# Editing a nanobody against a family I36 peptidase inhibitor

The target was a family I36 peptidase inhibitor from Pseudonocardiaceae.

Target sequence: MLGLTIGALMLVAPMTAQADVPRVGIGVLGGCAPDEWYACGKLGNSSAIRVKYTLDWGNKEGAAGWVYPGQMRGGHGVDVDGFYVGSCGLYTDYGYLPANSGWHKIFDYTYIDVYGSWC

Starting nanobody, numbered sequentially along the chain: QVQLQESGGGLVQAGGSLRLSCAASGRTSGLFATGWFRQAPGKEREFVAAIGWRFGVTKYVDSVKGRFTISRDNSKNTVYLEMNSLKPEDTAVYYCGASDSRDGYADSESYYDYWGQGTQVTVSS

Predicted starting complex, target first:
Amino acid sequence: MLGLTIGALMLVAPMTAQADVPRVGIGVLGGCAPDEWYACGKLGNSSAIRVKYTLDWGNKEGAAGWVYPGQMRGGHGVDVDGFYVGSCGLYTDYGYLPANSGWHKIFDYTYIDVYGSWC
Amino acid sequence: QVQLQESGGGLVQAGGSLRLSCAASGRTSGLFATGWFRQAPGKEREFVAAIGWRFGVTKYVDSVKGRFTISRDNSKNTVYLEMNSLKPEDTAVYYCGASDSRDGYADSESYYDYWGQGTQVTVSS
């Protein structure tokens, strides 16, 4: 029983990790709450160029920021919803994303590393 | 260390075809890209075409698009430049370069760390 659940949810914390209840005024069970790490979309940057991200898929440019080489964004109430592929193509955990392919979504429980650029 | 050897150059009439090869040997497991550049007498070395080793992504200079094709044989450490519809202005020494950097501009000489000695291509009118 437990093995099937764990295998199907390899991106999800152990079955007890989602049971933690957030404190008063913040968070509910599940989702990217301030005391959650695994439920949030996350972006790491192992490349040599900065990568633009957004925290809000519905307002991408208004919630945009940059993750610089060697940094990451996401977790603890910060839900990275996507990243932008501009004039350089990117080598990522999604595979190669072509130059000028625009915004690519990061889903909950997902960590995407950008590990190279092809300009 | 990586060594590159070009081959396939020669003399050909305008409208003809040549296939250049760039064979890589040595510590090739870290290579990310191979590019072709050319240098005519009295000119700076110019970019021709490049291919990424991992995903086969290609880039060409505009003047060769539709005429030149870059490709890589995954089972061999060899990159090819198939040159069709050759013109006298394609006459140059052709150099292959290789990079072990996962970041860079594929059309920039400074991206490439290893170079072959070149092969002459001469296109007669």

All structures and outcomes described here came from computation rather than laboratory measurement.

## Round 1: D103L

The edit D103L, in the nanobody's CDR3, was computed to be strongly unfavorable relative to the starting design. Asp103 had rested against target Ser47, Ala48 and Gly116, hydrogen-bonding to the Ala48 backbone and to both the backbone and side chain of Ser117. The variant could not be placed reliably, but leucine's inability to make side-chain hydrogen bonds was a plausible cause.

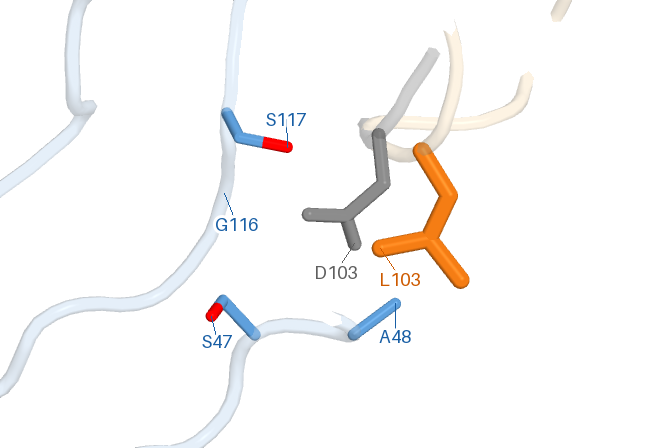
D103L overlaid on the earlier pose, with the old side chain gray, the new one orange, and target Ser47, Ala48, Gly116 and Ser117 blue. The close-ups each come from a single predicted structure, whose polar contacts are dashed; the discussion ignores those that don't recur across predictions.

## Round 2: R102F

Also made in CDR3 of the starting design, R102F was expected to reduce affinity. Arg102 had contacted target Tyr115 and Gly116, hydrogen-bonded to the backbones of Ser46 and Tyr115, and paired its main chain with that of Ser117. With no dependable model of the new complex, the fate of these contacts was unknown. The edit was dropped.

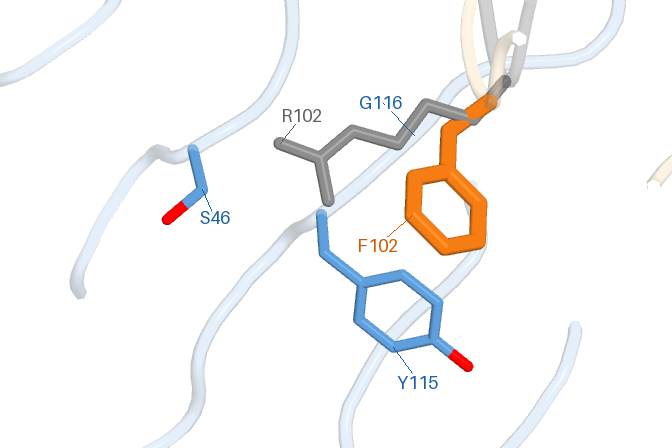
R102F beside target Ser46, Tyr115 and Gly116.

## Round 3: D103N

D103N was computed to be favorable and gave a new running best. Asparagine preserved aspartate's hydrogen bonds to target Ala48 and Ser117, although it no longer touched Gly116, and nanobody Phe32 lost contact with target Tyr91. Since no contact was gained, the benefit may have come from removing a charge, which is costly to bury, while keeping a polar group that leucine lacked.

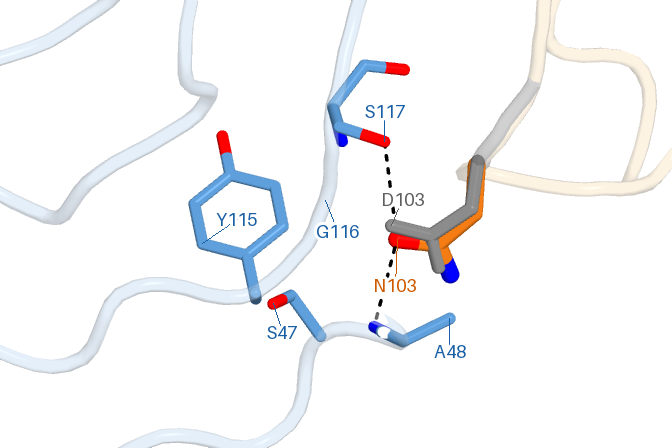
D103N among target Ser47, Ala48, Tyr115, Gly116 and Ser117.

## Round 4: G104V

At the next CDR3 position, G104V was expected to enhance affinity greatly and was carried forward. Valine kept glycine's main-chain hydrogen bonds to target Ser117 and Cys119 and added packing against Trp118. Covering that indole ring, perhaps with a stiffer loop, probably supplied the gain. Elsewhere in the nanobody, Phe32 regained target Tyr91, while Lys59 and Asn103 lost their hydrogen bonds to target Cys119 and Ser117, respectively.

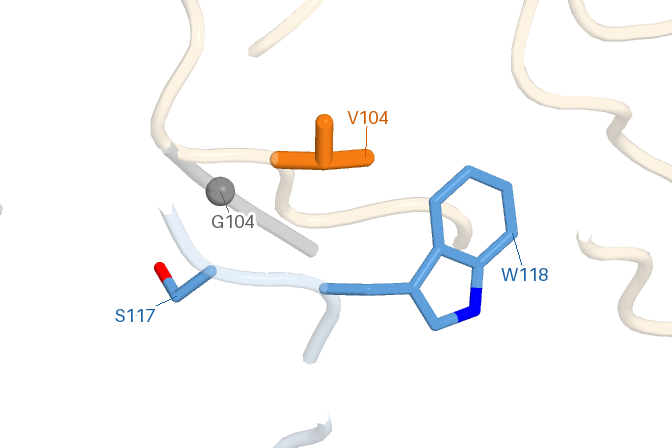
G104V with target Ser117 and Trp118.

## Round 5: G52D

The CDR2 edit G52D was computed to be favorable and joined the running best. Glycine had only grazed target Tyr91 and Trp118, both on strands. Aspartate lay against both and hydrogen-bonded to Tyr91, suggesting that it filled unused space while giving the tyrosine hydroxyl a partner.

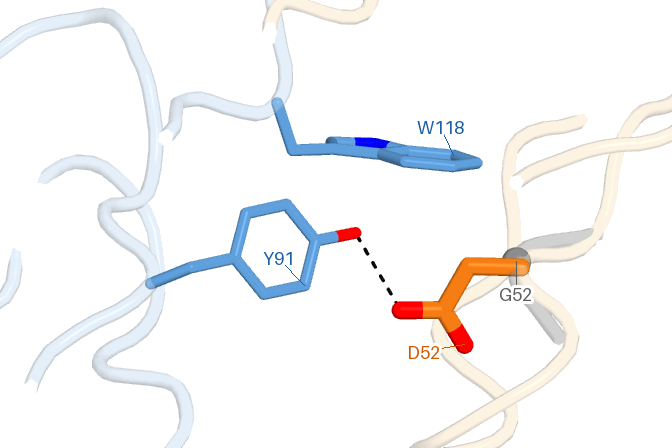
G52D with target Tyr91 and Trp118.

## Round 6: R102Y

R102Y was expected to leave affinity about unchanged and was not adopted. Tyrosine retained the packing against target Tyr115 and the main-chain bond to Ser117, but lost arginine's hydrogen bonds to the Ser46 and Tyr115 backbones. Those bonds apparently added little in this design.

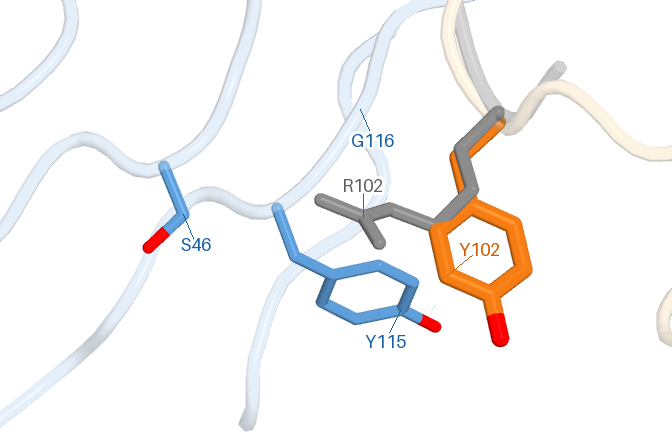
R102Y near target Ser46, Tyr115 and Gly116.

## Round 7: R54S

In CDR2, R54S was computed to be neutral, so the running best stood. Arg54 had hydrogen-bonded to target Tyr115, whereas serine made no persistent contact. The cost of immobilizing a long, flexible side chain may have canceled the value of that bond.

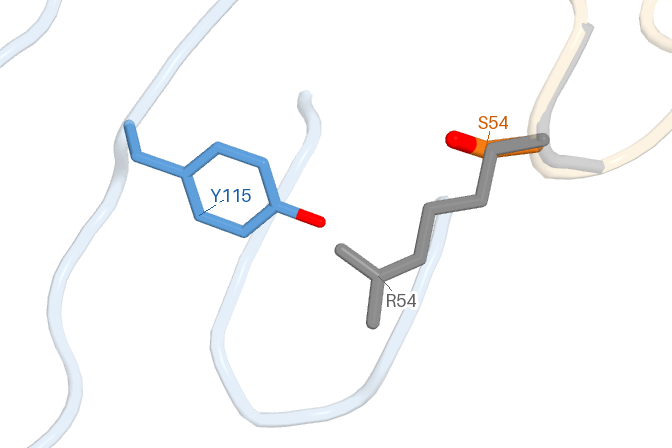
R54S beside target Tyr115.

## Round 8: A106V

A reduction in affinity was expected from A106V, in CDR3, and alanine was retained. Ala106 had touched target Trp118 and formed a main-chain hydrogen bond with Cys119. Valine touched both but lost the bond. Nanobody Ala50 also gained contact with target Trp118, while nanobody Arg102 lost its bond to the target's Tyr115 backbone. The branched side chain may have nudged the loop out of position.

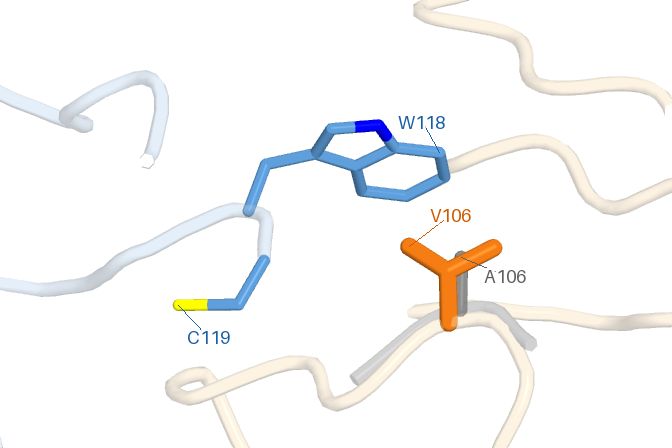
A106V with target Trp118 and Cys119.

## Round 9: D52S

D52S was computed to be highly unfavorable and was discarded. Serine still hydrogen-bonded to target Tyr91 and touched Trp118, but no longer packed against Tyr91. A hydrogen bond alone therefore seemed insufficient, and aspartate's greater reach or its charge probably mattered.

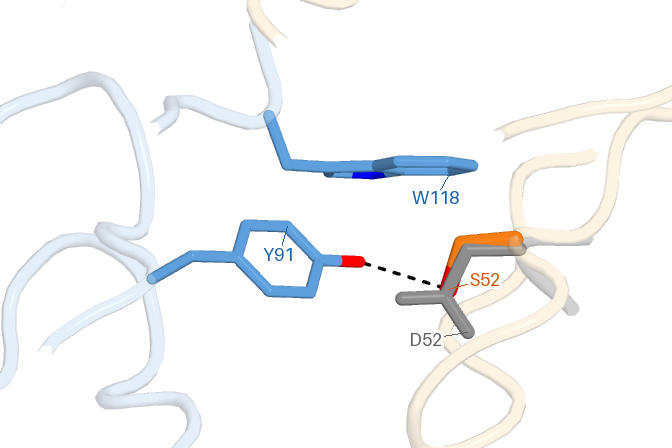
D52S beside target Tyr91 and Trp118.

## Round 10: V57S

The CDR2 edit V57S was expected to reduce affinity and was not kept. Both valine and serine contacted target Tyr96 and Trp118, but a small polar group presumably covered these aromatic rings less well than valine's methyl groups. Nanobody Arg54 also lost its hydrogen bond to target Tyr115, although round 7 suggested that this mattered little.

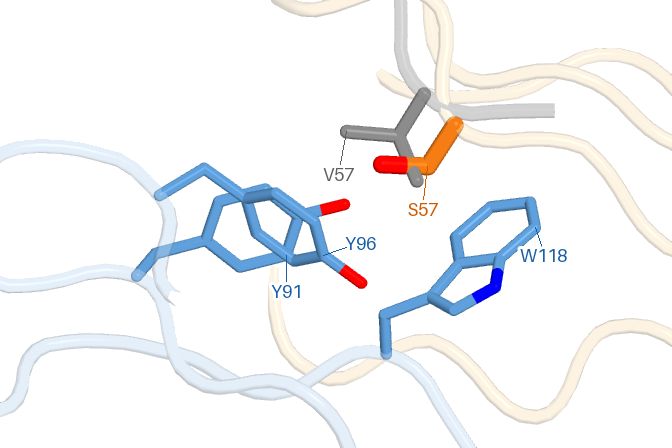
V57S among target Tyr91, Tyr96 and Trp118.

## Round 11: F55Y

No appreciable change in affinity was expected from F55Y, also in CDR2, and phenylalanine stayed. Either ring lay against target Tyr91, Gly95 and Tyr96. The added hydroxyl found no hydrogen-bond partner on the target, so the shared ring appeared to do the work.

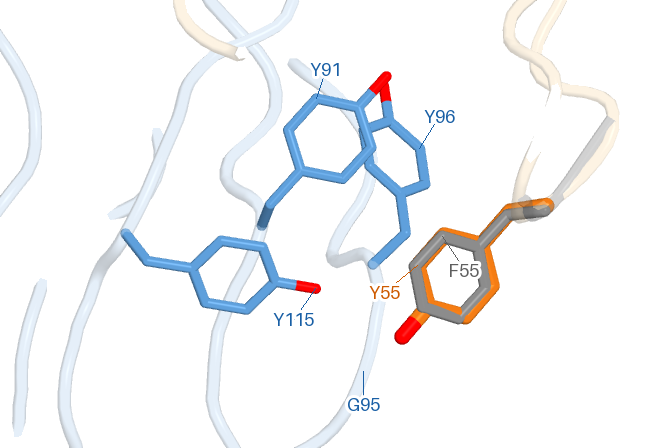
F55Y with target Tyr91, Gly95, Tyr96 and Tyr115.

## Round 12: R102F

Repeated on the running best, which now carried D103N, G104V and G52D, R102F was computed to be neutral and was not adopted. Like tyrosine, phenylalanine kept the contact with target Tyr115 and the main-chain bond to Ser117 while giving up arginine's side-chain hydrogen bonds. The contrast with round 2 suggested that the intervening edits had together made the interface less dependent on arginine.

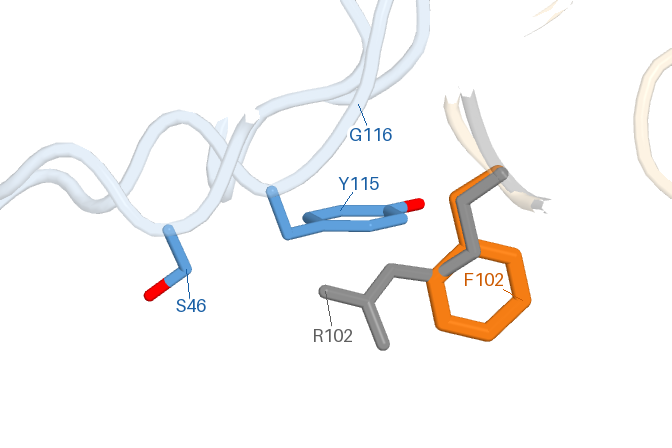
R102F near target Ser46, Tyr115 and Gly116.

## Round 13: A106P

A106P was expected to enhance affinity and entered the running best. Proline packed against target Trp118 and Cys119 and lost alanine's main-chain bond to Cys119. Valine had made the same exchange with the opposite outcome, so these contacts alone did not explain the gain. Proline's ring may have held CDR3 in a suitable shape.

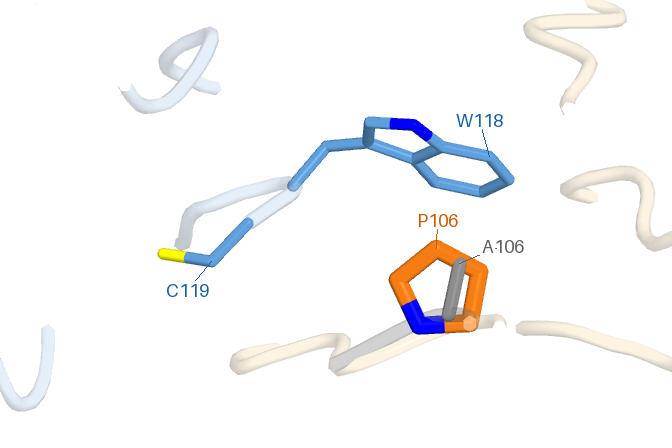
A106P beside target Trp118 and Cys119.

## Round 14: V104Y

V104Y was computed to be strongly unfavorable, and valine remained. Tyrosine still touched target Trp118, but the main-chain hydrogen bonds to Ser117 and Cys119 disappeared. The bulky ring probably disrupted a backbone pairing that both glycine and valine allowed. Nanobody Lys59 regained its bond to the target's Cys119 backbone, and nanobody Asn103 its contact with target Ser47, without offsetting the loss.

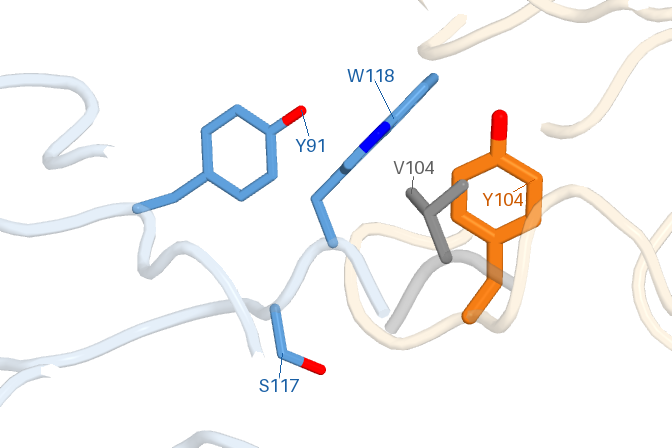
V104Y among target Tyr91, Ser117 and Trp118.

## Round 15: R54S

With Pro106 now in the nanobody, R54S was again expected to leave affinity essentially unchanged, and arginine was kept. As before, serine lost the hydrogen bond to target Tyr115 and formed no lasting replacement, supporting the inference that this bond was dispensable.

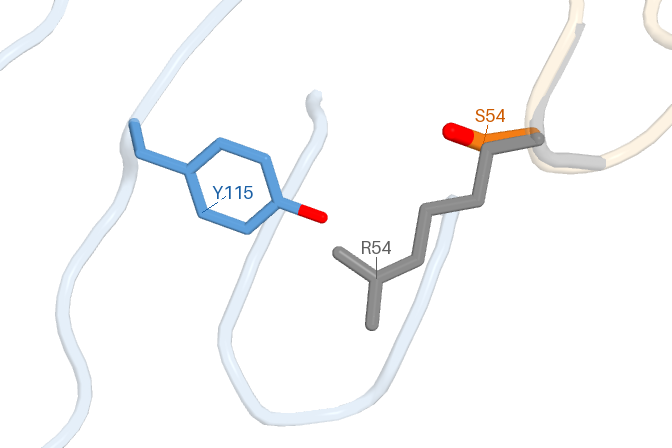
R54S with target Tyr115.

## The design carrying G52D, D103N, G104V and A106P

The best design overall combined these four edits, which together were expected to enhance affinity greatly over the starting nanobody.

Final sequence: QVQLQESGGGLVQAGGSLRLSCAASGRTSGLFATGWFRQAPGKEREFVAAIDWRFGVTKYVDSVKGRFTISRDNSKNTVYLEMNSLKPEDTAVYYCGASDSRNVYPDSESYYDYWGQGTQVTVSS

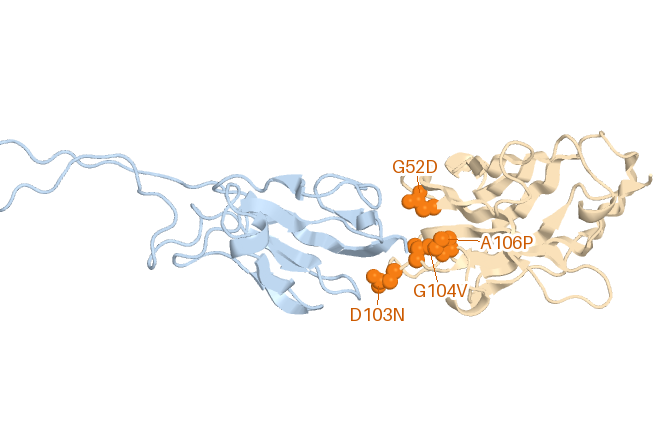
The whole final complex, with the target pale blue, the nanobody pale orange, and side chains that differ from the start as orange spheres.

## What the predictions favored for this target

The predictions favored a binder that paired its CDR3 backbone with target Ser117 and Cys119 while covering the aromatic side chains of Trp118, Tyr91 and Tyr96. In CDR3, this meant a neutral polar residue at 103 (asparagine), a compact hydrophobic one at 104 (valine) and proline at 106. In CDR2, it meant aspartate at 52, both packing against and hydrogen-bonding to target Tyr91, and a nonpolar valine at 57.

Other nanobody positions were more permissive. Phenylalanine and tyrosine served equally at 55, as did arginine and serine at 54, and position 102 accepted an aromatic ring once the surrounding interface had improved. The choices computed to be worth avoiding were leucine at the polar 103 site, serine at 52 or 57, valine at 106, and a ring at 104 bulky enough to disturb the backbone pairing.